The target is a DsrE family protein from Bacteroidota.

Target sequence: MTYKAIIQLMSGDEAVIKSMASQISNLRTALDNNVEVELVCHGQSADFVVNAGNKWGDIIQKLLSMSVKIVACENMLKARNISAVQLYPGIKTVPAAIAELVIKQQEGWSYIKAGF

Starting antibody Fv, numbered sequentially along each chain: VH: QVQLVQSGAEVKKPGASVKVSCKASGYTSTYKVIHWVRQAPGQGLEWMGYIDFEDGYANYHQNFKDRVTMTRDTSISTAYMELSRLRSDDTAVYYCARLLYTKHGGSLMDPWGQGTTVTVSS VL: DIVMSQSPSSLSASVGDRVTITCKSSQSLYASGNKLNFLAWYQQKPGKSPKLLIYWASKRQSGVPDRFSGSGSGTDFTLTISSLQPEDFATYYCQQLYSDYTFGQGTKLEIK

In silico complex, binder last:
């Protein structure tokens, strides 16, 4: 049995992002790496996913090396006039974060909100 | 030491497709991402997009999005770039290049493959 | 898209000369989040693929000779070769790393 977690990031706050990264690592350790993780970024998290000036590269690289799928909400990107080619390499997109959260939960993925 | 070796030269007619391969060796850690860049005769370099080996996700420059497909075969560590509906102005040398990650963003291209000449002529 | 403009388009110089090549971008490449300029320089020798020389506008890639240096900030950048060698005959490209990886049109350096 492979566990599946979808994690919602809506914040650009350093404390939230660092706590989220630690929790993902702990999740994988606790489940003996037998877990698929998707991180859905929307709301106020644009600075986490953009390429230029990104200060989260160490965290992003660590998450990607653990095969965490990191996706950015296209609606969030459009609202900020950010194109997909401007994302940190390795980050993908989904049309709408809210829809992705609904779809994955109906597919049996466990929902976790990053932060408060 | 990362090395990128590309397939040989191709001659195509307008309207055809070409598929260029790029075999990667020497990756020791982290995920692989391969850029594709082309250079028309006497012209500068034009970024086409990149492909992520992990899941096959590709990110294309808008100018190529309708005609380019990037794929990979992880079992032989090979990336592919296929350009369809070729025109004479697609005549160029096509390069693959490793995405060299930086922790600050703004990824680099190093090393590059040797290039594949594609000639489109009637 | 960010437009990258290089000057000159070509130049000839003698071995031992100091050579400068300029690159200008249509938008600032300075990212305040990490206080870096998102610009790289590449060298392409005739018949060869490009080779990375400089990144972050001024940081030399490993194995690149000390005679290569980069400077500048914002929209204006310079590649300098302090003492030109015969093997430096090449075309030089700047590249912005800020968004979609646009290159300058190149500067062809010929040795007299």
């Amino acid at each position: 049995m492979t566990y599946k977690a979808i994690i919602q990031l809506m914040s650009g706050d350093e404390a939230v992002i660092k706590s989220m990264a630690s929790q993902i690592s702990n999740l994988r350790t606790a489940l003996d790496n037998n877990v698929e993780v998707e991180l859905v970024c929307h709301g106020q998290s644009a600075d986490f996913v953009v390429n230029a000036g990104n200060k989260w590269g160490d965290i992003i690289q660590k998450l990607l090396s653990m095969s965490v799928k990191i996706v950015a909400c296209e609606n969030m990107l459009k609202a900020r006039n950010i194109s997909a080619v401007q994302l940190y390499p390795g980050i993908k997109t989904v049309p709408a974060a809210i829809a992705e959260l609904v779809i994955k939960q109906q597919e049996g993925w466990s929902y976790i909100k990053a932060g408060f | 030491q990362v090395q990128l070796v590309q397939s040989g030269a191709e001659v195509k007619k307008p309207g055809a497709s070409v598929k260029v391969s790029c075999k990667a060796s020497g990756y020791t850690s982290t995920y692989k991402v391969i850029h594709w860049v082309r250079q028309a005769p006497g012209q500068g370099l034009e970024w086409m997009g990149y492909i992520d080996f992990e899941d096959g996700y590709a990110n294309y420059h808008q100018n190529f999005k309708d005609r380019v497909t990037m794929t990979r075969d992880t079992s032989i560590s090979t990336a592919y770039m296929e350009l369809s509906r070729l025109r004479s102005d697609d005549t160029a040398v096509y390069y693959c290049a490793r995405l060299l990650y930086t922790k600050h963003g703004g990824s680099l291209m190093d090393p590059w493959g040797q290039g594949t000449t594609v000639t489109v002529s009637s | 898209d960010i437009v990258m403009s290089q000057s000159p388009s070509s130049l000839s110089a003698s071995v031992g000369d100091r050579v400068t090549i300029t690159c200008k971008s249509s938008q600032s490449l300075y990212a305040s989040g990490n206080k870096l300029n998102f610009l790289a320089w590449y060298q392409q020798k005739p018949g060869k693929s490009p080779k990375l020389l400089i990144y972050w506008a001024s940081k030399r890639q490993s194995g690149v000779p000390d005679r290569f240096s980069g400077s500048g900030s914002g929209t204006d950048f310079t590649l300098t070769i302090s003492s030109l060698q015969p093997e430096d005959f090449a075309t030089y490209y700047c590249q912005q790393l800020y968004s979609d990886y646009t290159f300058g049109q190149g500067t062809k350096l010929e040795i007299k």

All structures and outcomes described here are computed predictions, not measurements.

What does light-chain Asn34→Tyr do to the starting design, our first baseline?

Prediction: The variant underperforms in silico. In CDR-L1, the asparagine rests against Gly53 in a target loop. With tyrosine, the antibody cannot be placed reliably on the target, perhaps because the ring needs more room than this close approach allows.

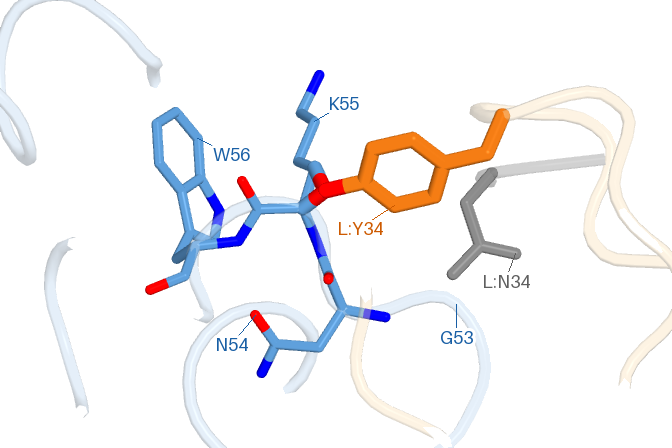
Light-chain Asn34→Tyr, with the old side chain in gray, the new one in orange, and target Gly53, Asn54, Lys55 and Trp56 in blue. Throughout, dashed lines are the polar contacts of just the one model drawn; only those that persist from model to model count as bonds in the text.

How does heavy-chain Tyr31→Trp fare in CDR-H1?

Prediction: Modelled binding is essentially unchanged, so the baseline stays. Neither ring makes a steady contact with the target. Elsewhere, heavy-chain Tyr101 gains contacts with target Gly57 and Asp58, while heavy-chain Thr102 loses its backbone hydrogen bonds to target Gln61 and Tyr88. These shifts may offset each other.

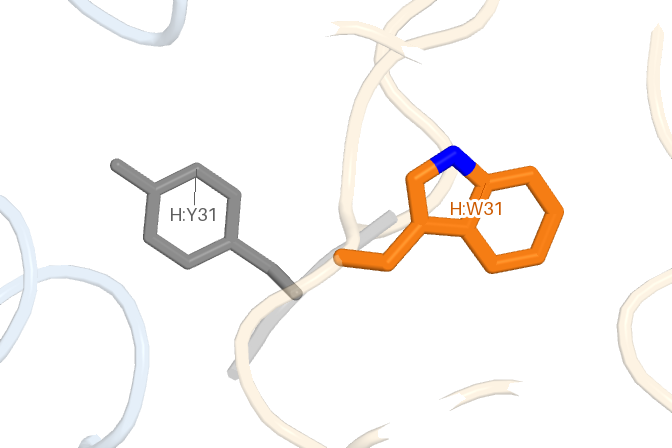
Heavy-chain Tyr31→Trp, with the old binder superimposed on the new pose and no target residue near enough to draw.

What follows from heavy-chain Tyr101→Val in CDR-H3?

Prediction: This change is expected to weaken binding. The tyrosine lies against target Gln61, Tyr88 and Pro89 and hydrogen-bonds to the Pro89 backbone. The variant's pose is uncertain, but valine is probably too short to cover that surface.

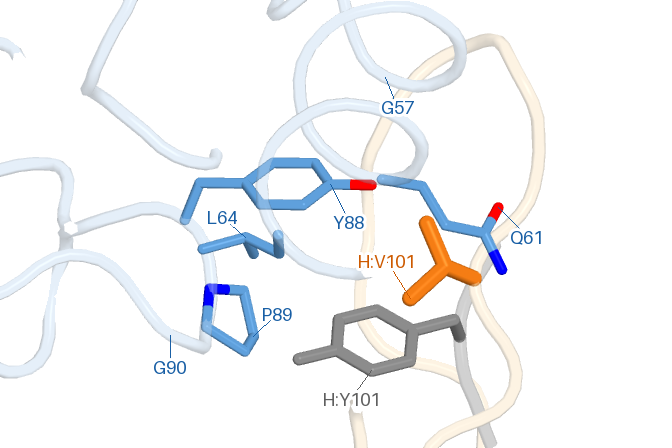
Heavy-chain Tyr101→Val among target residues including Gln61, Tyr88 and Pro89.

And heavy-chain Gly105→Gln, in the same loop?

Prediction: Computed binding is reduced. The glycine only grazes target Asn51, Asn54 and Tyr88, and no dependable pose emerges with glutamine. A long polar side chain may be hard to accommodate here, though that need not hold for other side chains.

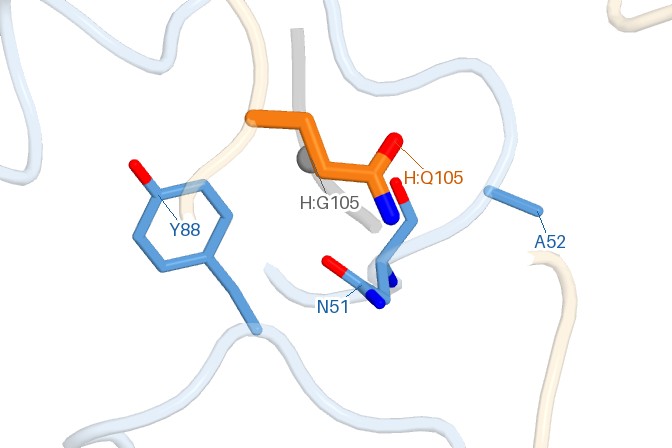
Heavy-chain Gly105→Gln near target Asn51, Ala52 and Tyr88.

What is the effect of light-chain Ala31→Leu in CDR-L1?

Prediction: The variant performs about as well as the baseline in silico and is not kept. Alanine brushes target Ala52 and Gly53, whereas leucine settles against Ala52, and heavy-chain Tyr31 and Val33 also gain contacts. In a possible trade-off, heavy-chain Asp52 loses its salt bridge to target Lys92, and heavy-chain Thr102 its backbone hydrogen bonds.

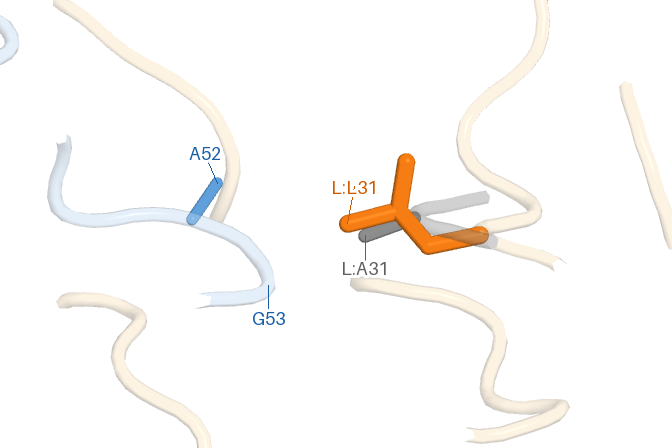
Light-chain Ala31→Leu beside target Ala52 and Gly53.

How does heavy-chain Tyr101→Phe compare with the baseline?

Prediction: Computed binding is about the same, and tyrosine stays. Phenylalanine gives up the hydrogen bond but still covers target Gln61, Tyr88 and Pro89. Taken with the valine variant, this suggests that the ring matters more than its hydroxyl.

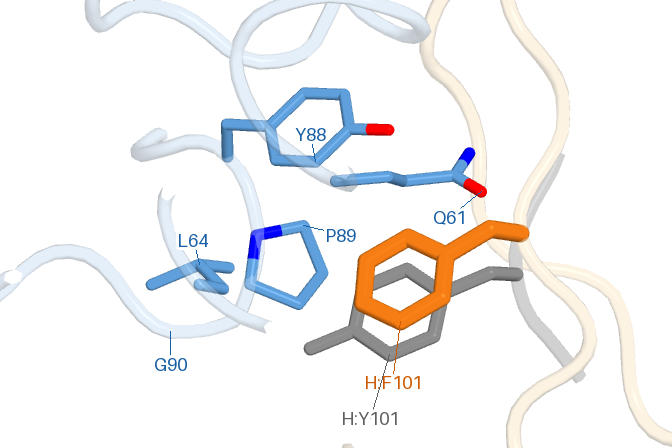
Heavy-chain Tyr101→Phe with target Gln61, Leu64, Tyr88, Pro89 and Gly90.

What happens with heavy-chain Asp52→Arg + Thr102→Val?

Prediction: The pair underperforms by a wide margin in silico. In the baseline, Asp52 of CDR-H2 forms a salt bridge with target Lys92, and the backbone of Thr102 in CDR-H3 hydrogen-bonds to target Gln61 and Tyr88. The variant yields no trustworthy pose. Repulsion between arginine and lysine is a plausible cause, but neither change is tested alone.

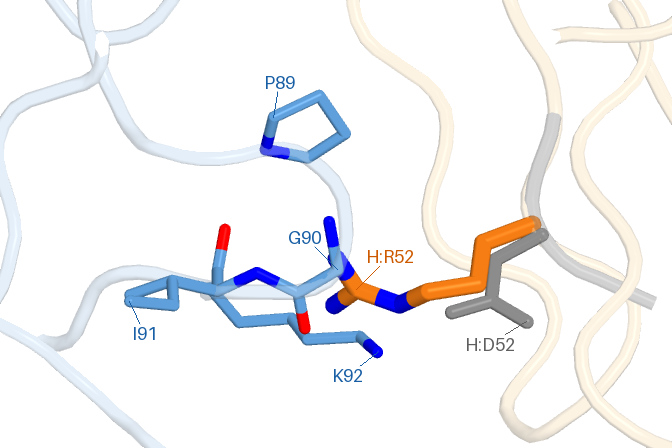
Heavy-chain Asp52→Arg, with the variant superimposed on the earlier pose, near target Pro89, Gly90, Ile91 and Lys92.

Where does heavy-chain Leu99→Tyr lead?

Prediction: Modelled binding is reduced. This CDR-H3 leucine makes a nonpolar contact with the ring of target Pro89. Tyrosine leaves the pose unresolved, possibly because its larger, stiffer side chain crowds the proline.

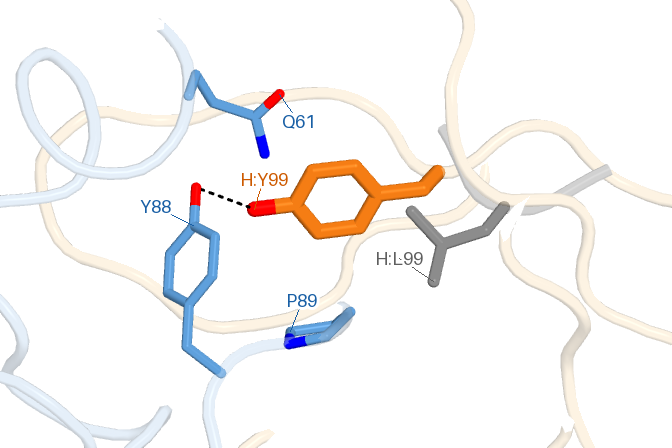
Heavy-chain Leu99→Tyr beside target Gln61, Tyr88 and Pro89.

What about heavy-chain Ser107→Asn, further along CDR-H3?

Prediction: Expected binding hardly moves, and the baseline stands. Both neutral polar residues only skim target Asn51 and Pro89. Heavy-chain Tyr31 picks up contacts with target Pro89 and Gly90, to no evident benefit.

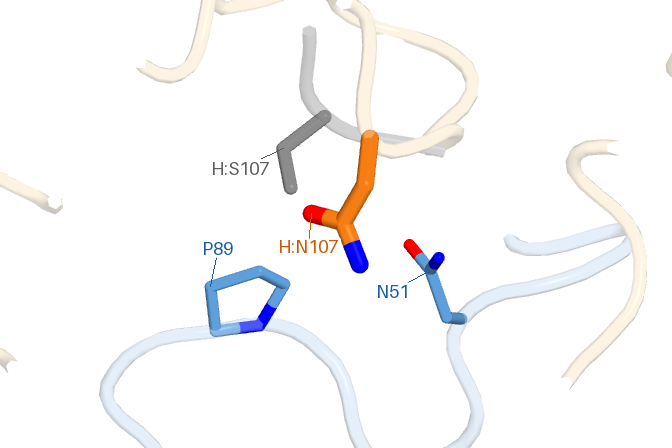
Heavy-chain Ser107→Asn near target Asn51 and Pro89.

How does the design respond to heavy-chain His104→Phe?

Prediction: It stays roughly level in silico, so histidine remains. At this CDR-H3 position, either ring makes only glancing contact with target Asn51, Gly53 and Asn54, which may leave a more hydrophobic residue little to bury.

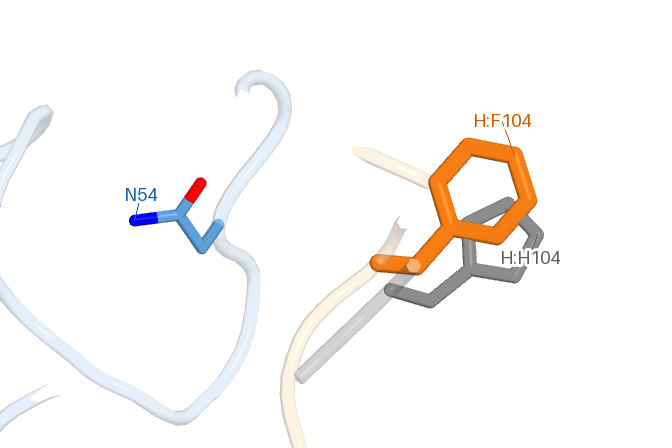
Heavy-chain His104→Phe beside target Asn54.

What does light-chain Asn34→Gln do?

Prediction: It is expected to weaken binding. Glutamine keeps the amide and adds just one methylene, yet the fit against target Gly53 gives way to an uncertain pose. Since tyrosine also underperforms, the position seems to have little tolerance for anything larger than asparagine.

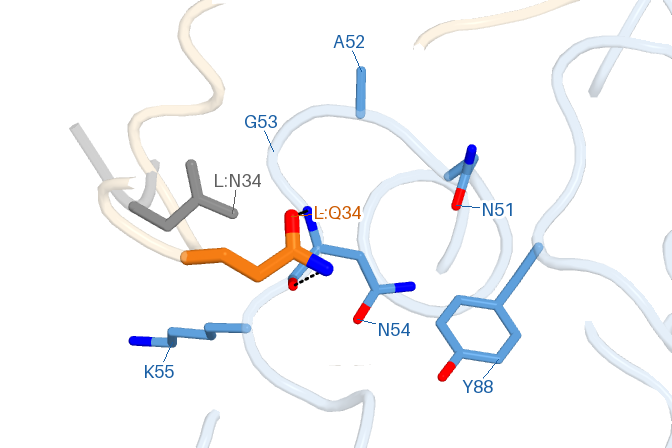
Light-chain Asn34→Gln with target Asn51 through Lys55 and Tyr88.

How does light-chain Phe38→Tyr fare in CDR-L1?

Prediction: The variant far outperforms the baseline in silico and takes its place. The ring still rests on target Ala52 and Gly53, and the added hydroxyl hydrogen-bonds to the Gly53 backbone. Glycine leaves its backbone accessible, which probably suits a polar group held in place by an already seated ring. Heavy-chain Ser29 and Thr30 also gain hydrogen bonds to target Ser65, and heavy-chain Tyr31 meets target Gln61, which loses its bond to heavy-chain Thr102.

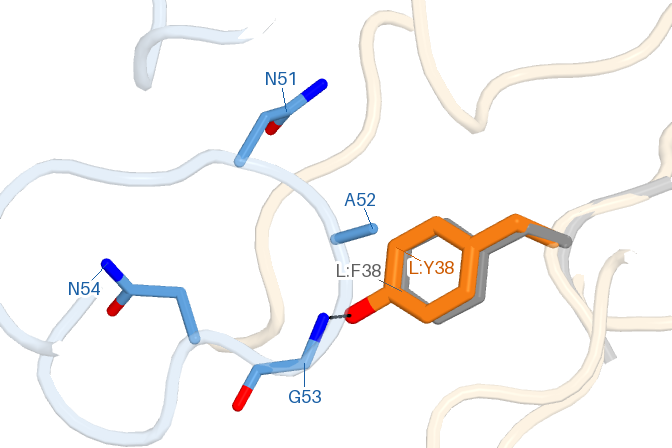
Light-chain Phe38→Tyr beside target Asn51, Ala52, Gly53 and Asn54.

On this baseline, what is the effect of heavy-chain Val33→Leu?

Prediction: Computed binding is improved, and the change is carried forward. Valine at this CDR-H1 position has no steady contact, while the longer leucine reaches target Pro89, likely filling out the nonpolar surface around it. Heavy-chain Tyr101 shifts from target Gly57 back to Tyr88 and Pro89, and heavy-chain Ser29 loses its bond to target Ser65.

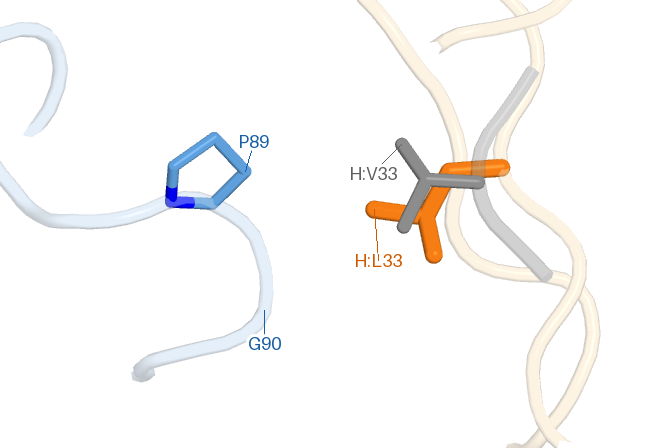
Heavy-chain Val33→Leu near target Pro89 and Gly90.

What follows from heavy-chain Tyr31→Thr + Asn59→Tyr?

Prediction: Together they underperform in silico. Tyr31 now lies against Leu64 and Ser65 of a target helix, which threonine scarcely reaches. In CDR-H2, the new Tyr59 contacts target Ala84 and Val85 but lacks the asparagine's hydrogen bond to the Ala84 backbone. Heavy-chain Tyr50 also loses touch with target Pro89. Any of these losses could contribute, and the effects of the two changes cannot be separated.

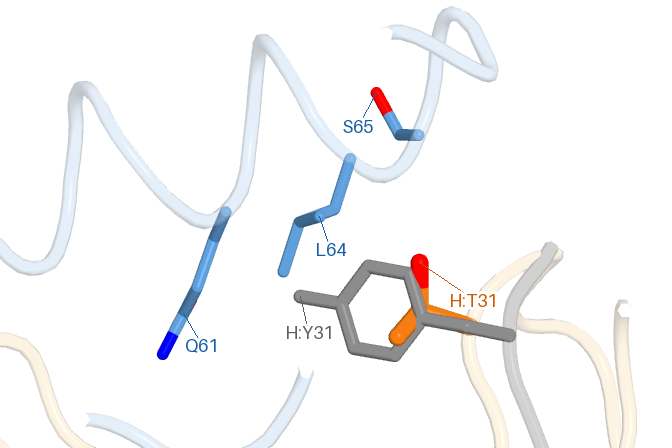
Heavy-chain Tyr31→Thr with target Gln61, Leu64 and Ser65.

And heavy-chain Ser107→Asp?

Prediction: Modelled binding is reduced. Aspartate sits more closely against target Pro89 than serine does, while light-chain Ala31 loses contact with target Ala52. Because the similarly sized asparagine is tolerated on the earlier baseline, the likely cost is a charge placed against nonpolar proline.

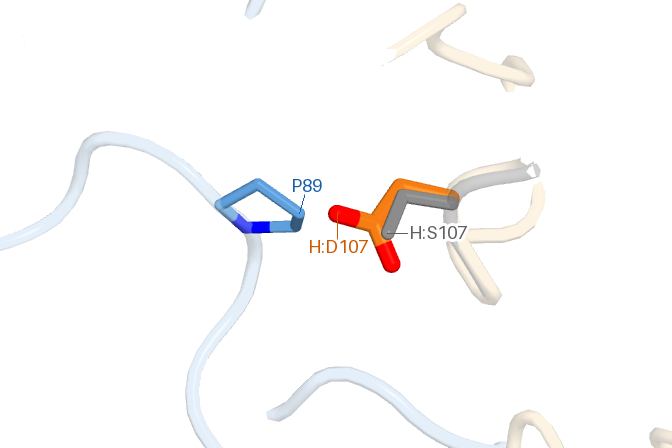
Heavy-chain Ser107→Asp beside target Pro89.

What happens with heavy-chain Gly105→Val + light-chain Asp100→Gly?

Prediction: The pair is expected to strengthen binding and becomes the baseline. Valine touches target Asn51 and Tyr88 lightly, as glycine does, and also brushes Gln61. In CDR-L3, removing the aspartate side chain gives up most of the contact with target Val85. Light-chain Tyr38 and Ser99 gain hydrogen bonds to the target's Asn51 backbone and Gln86, respectively, while heavy-chain Thr102, Lys103 and Gly106 lose backbone bonds. These mixed shifts do not clearly explain the gain, and neither change can be credited alone.

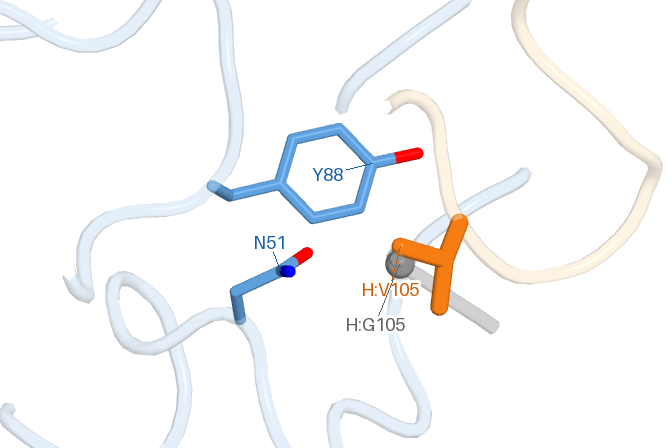
Heavy-chain Gly105→Val near target Asn51 and Tyr88.

That variant is the best overall and far outperforms the starting design in silico. It carries heavy-chain Val33→Leu + Gly105→Val and light-chain Phe38→Tyr + Asp100→Gly.

Final sequence: VH: QVQLVQSGAEVKKPGASVKVSCKASGYTSTYKLIHWVRQAPGQGLEWMGYIDFEDGYANYHQNFKDRVTMTRDTSISTAYMELSRLRSDDTAVYYCARLLYTKHVGSLMDPWGQGTTVTVSS VL: DIVMSQSPSSLSASVGDRVTITCKSSQSLYASGNKLNYLAWYQQKPGKSPKLLIYWASKRQSGVPDRFSGSGSGTDFTLTISSLQPEDFATYYCQQLYSGYTFGQGTKLEIK

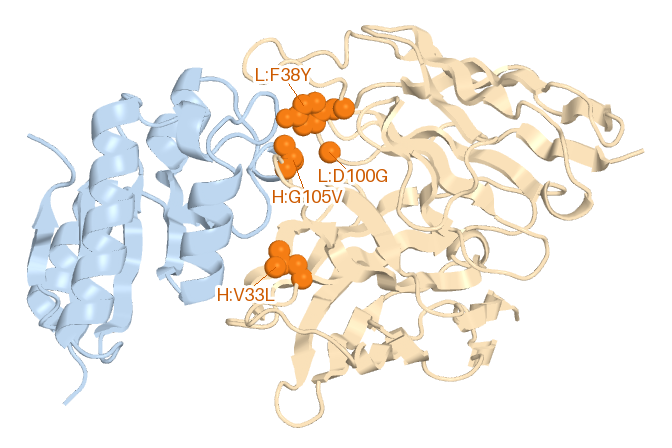
The final complex, with the target in pale blue, the binder in pale orange and side chains that differ from the start as orange spheres.

So what does this target want from a binder? Around target Tyr88 and Pro89, the predictions favor a fitted nonpolar surface: leucines at heavy-chain 33 and 99 and an aromatic ring at heavy-chain 101. Along the target loop from Asn51 to Asn54, they favor hydrogen bonds to the backbone, supplied by tyrosine at light-chain 38 and a compact asparagine at light-chain 34.

The favored design also pairs heavy-chain Asp52 and Asp55 with target Lys92, lays heavy-chain Tyr31 against target Leu64 and Ser65, and bonds heavy-chain Asn59 to the backbone of target Ala84. Heavy-chain Val105 and light-chain Gly100 are supported only as a pair.

The predictions argue against larger residues at light-chain 34 and, in the heavy chain, against tyrosine at 99, loss of the ring at 101, glutamine at 105 and a negative charge at 107. On the less direct evidence of paired changes, they also discourage placing a positive charge opposite target Lys92 or replacing heavy-chain Tyr31 and Asn59 together.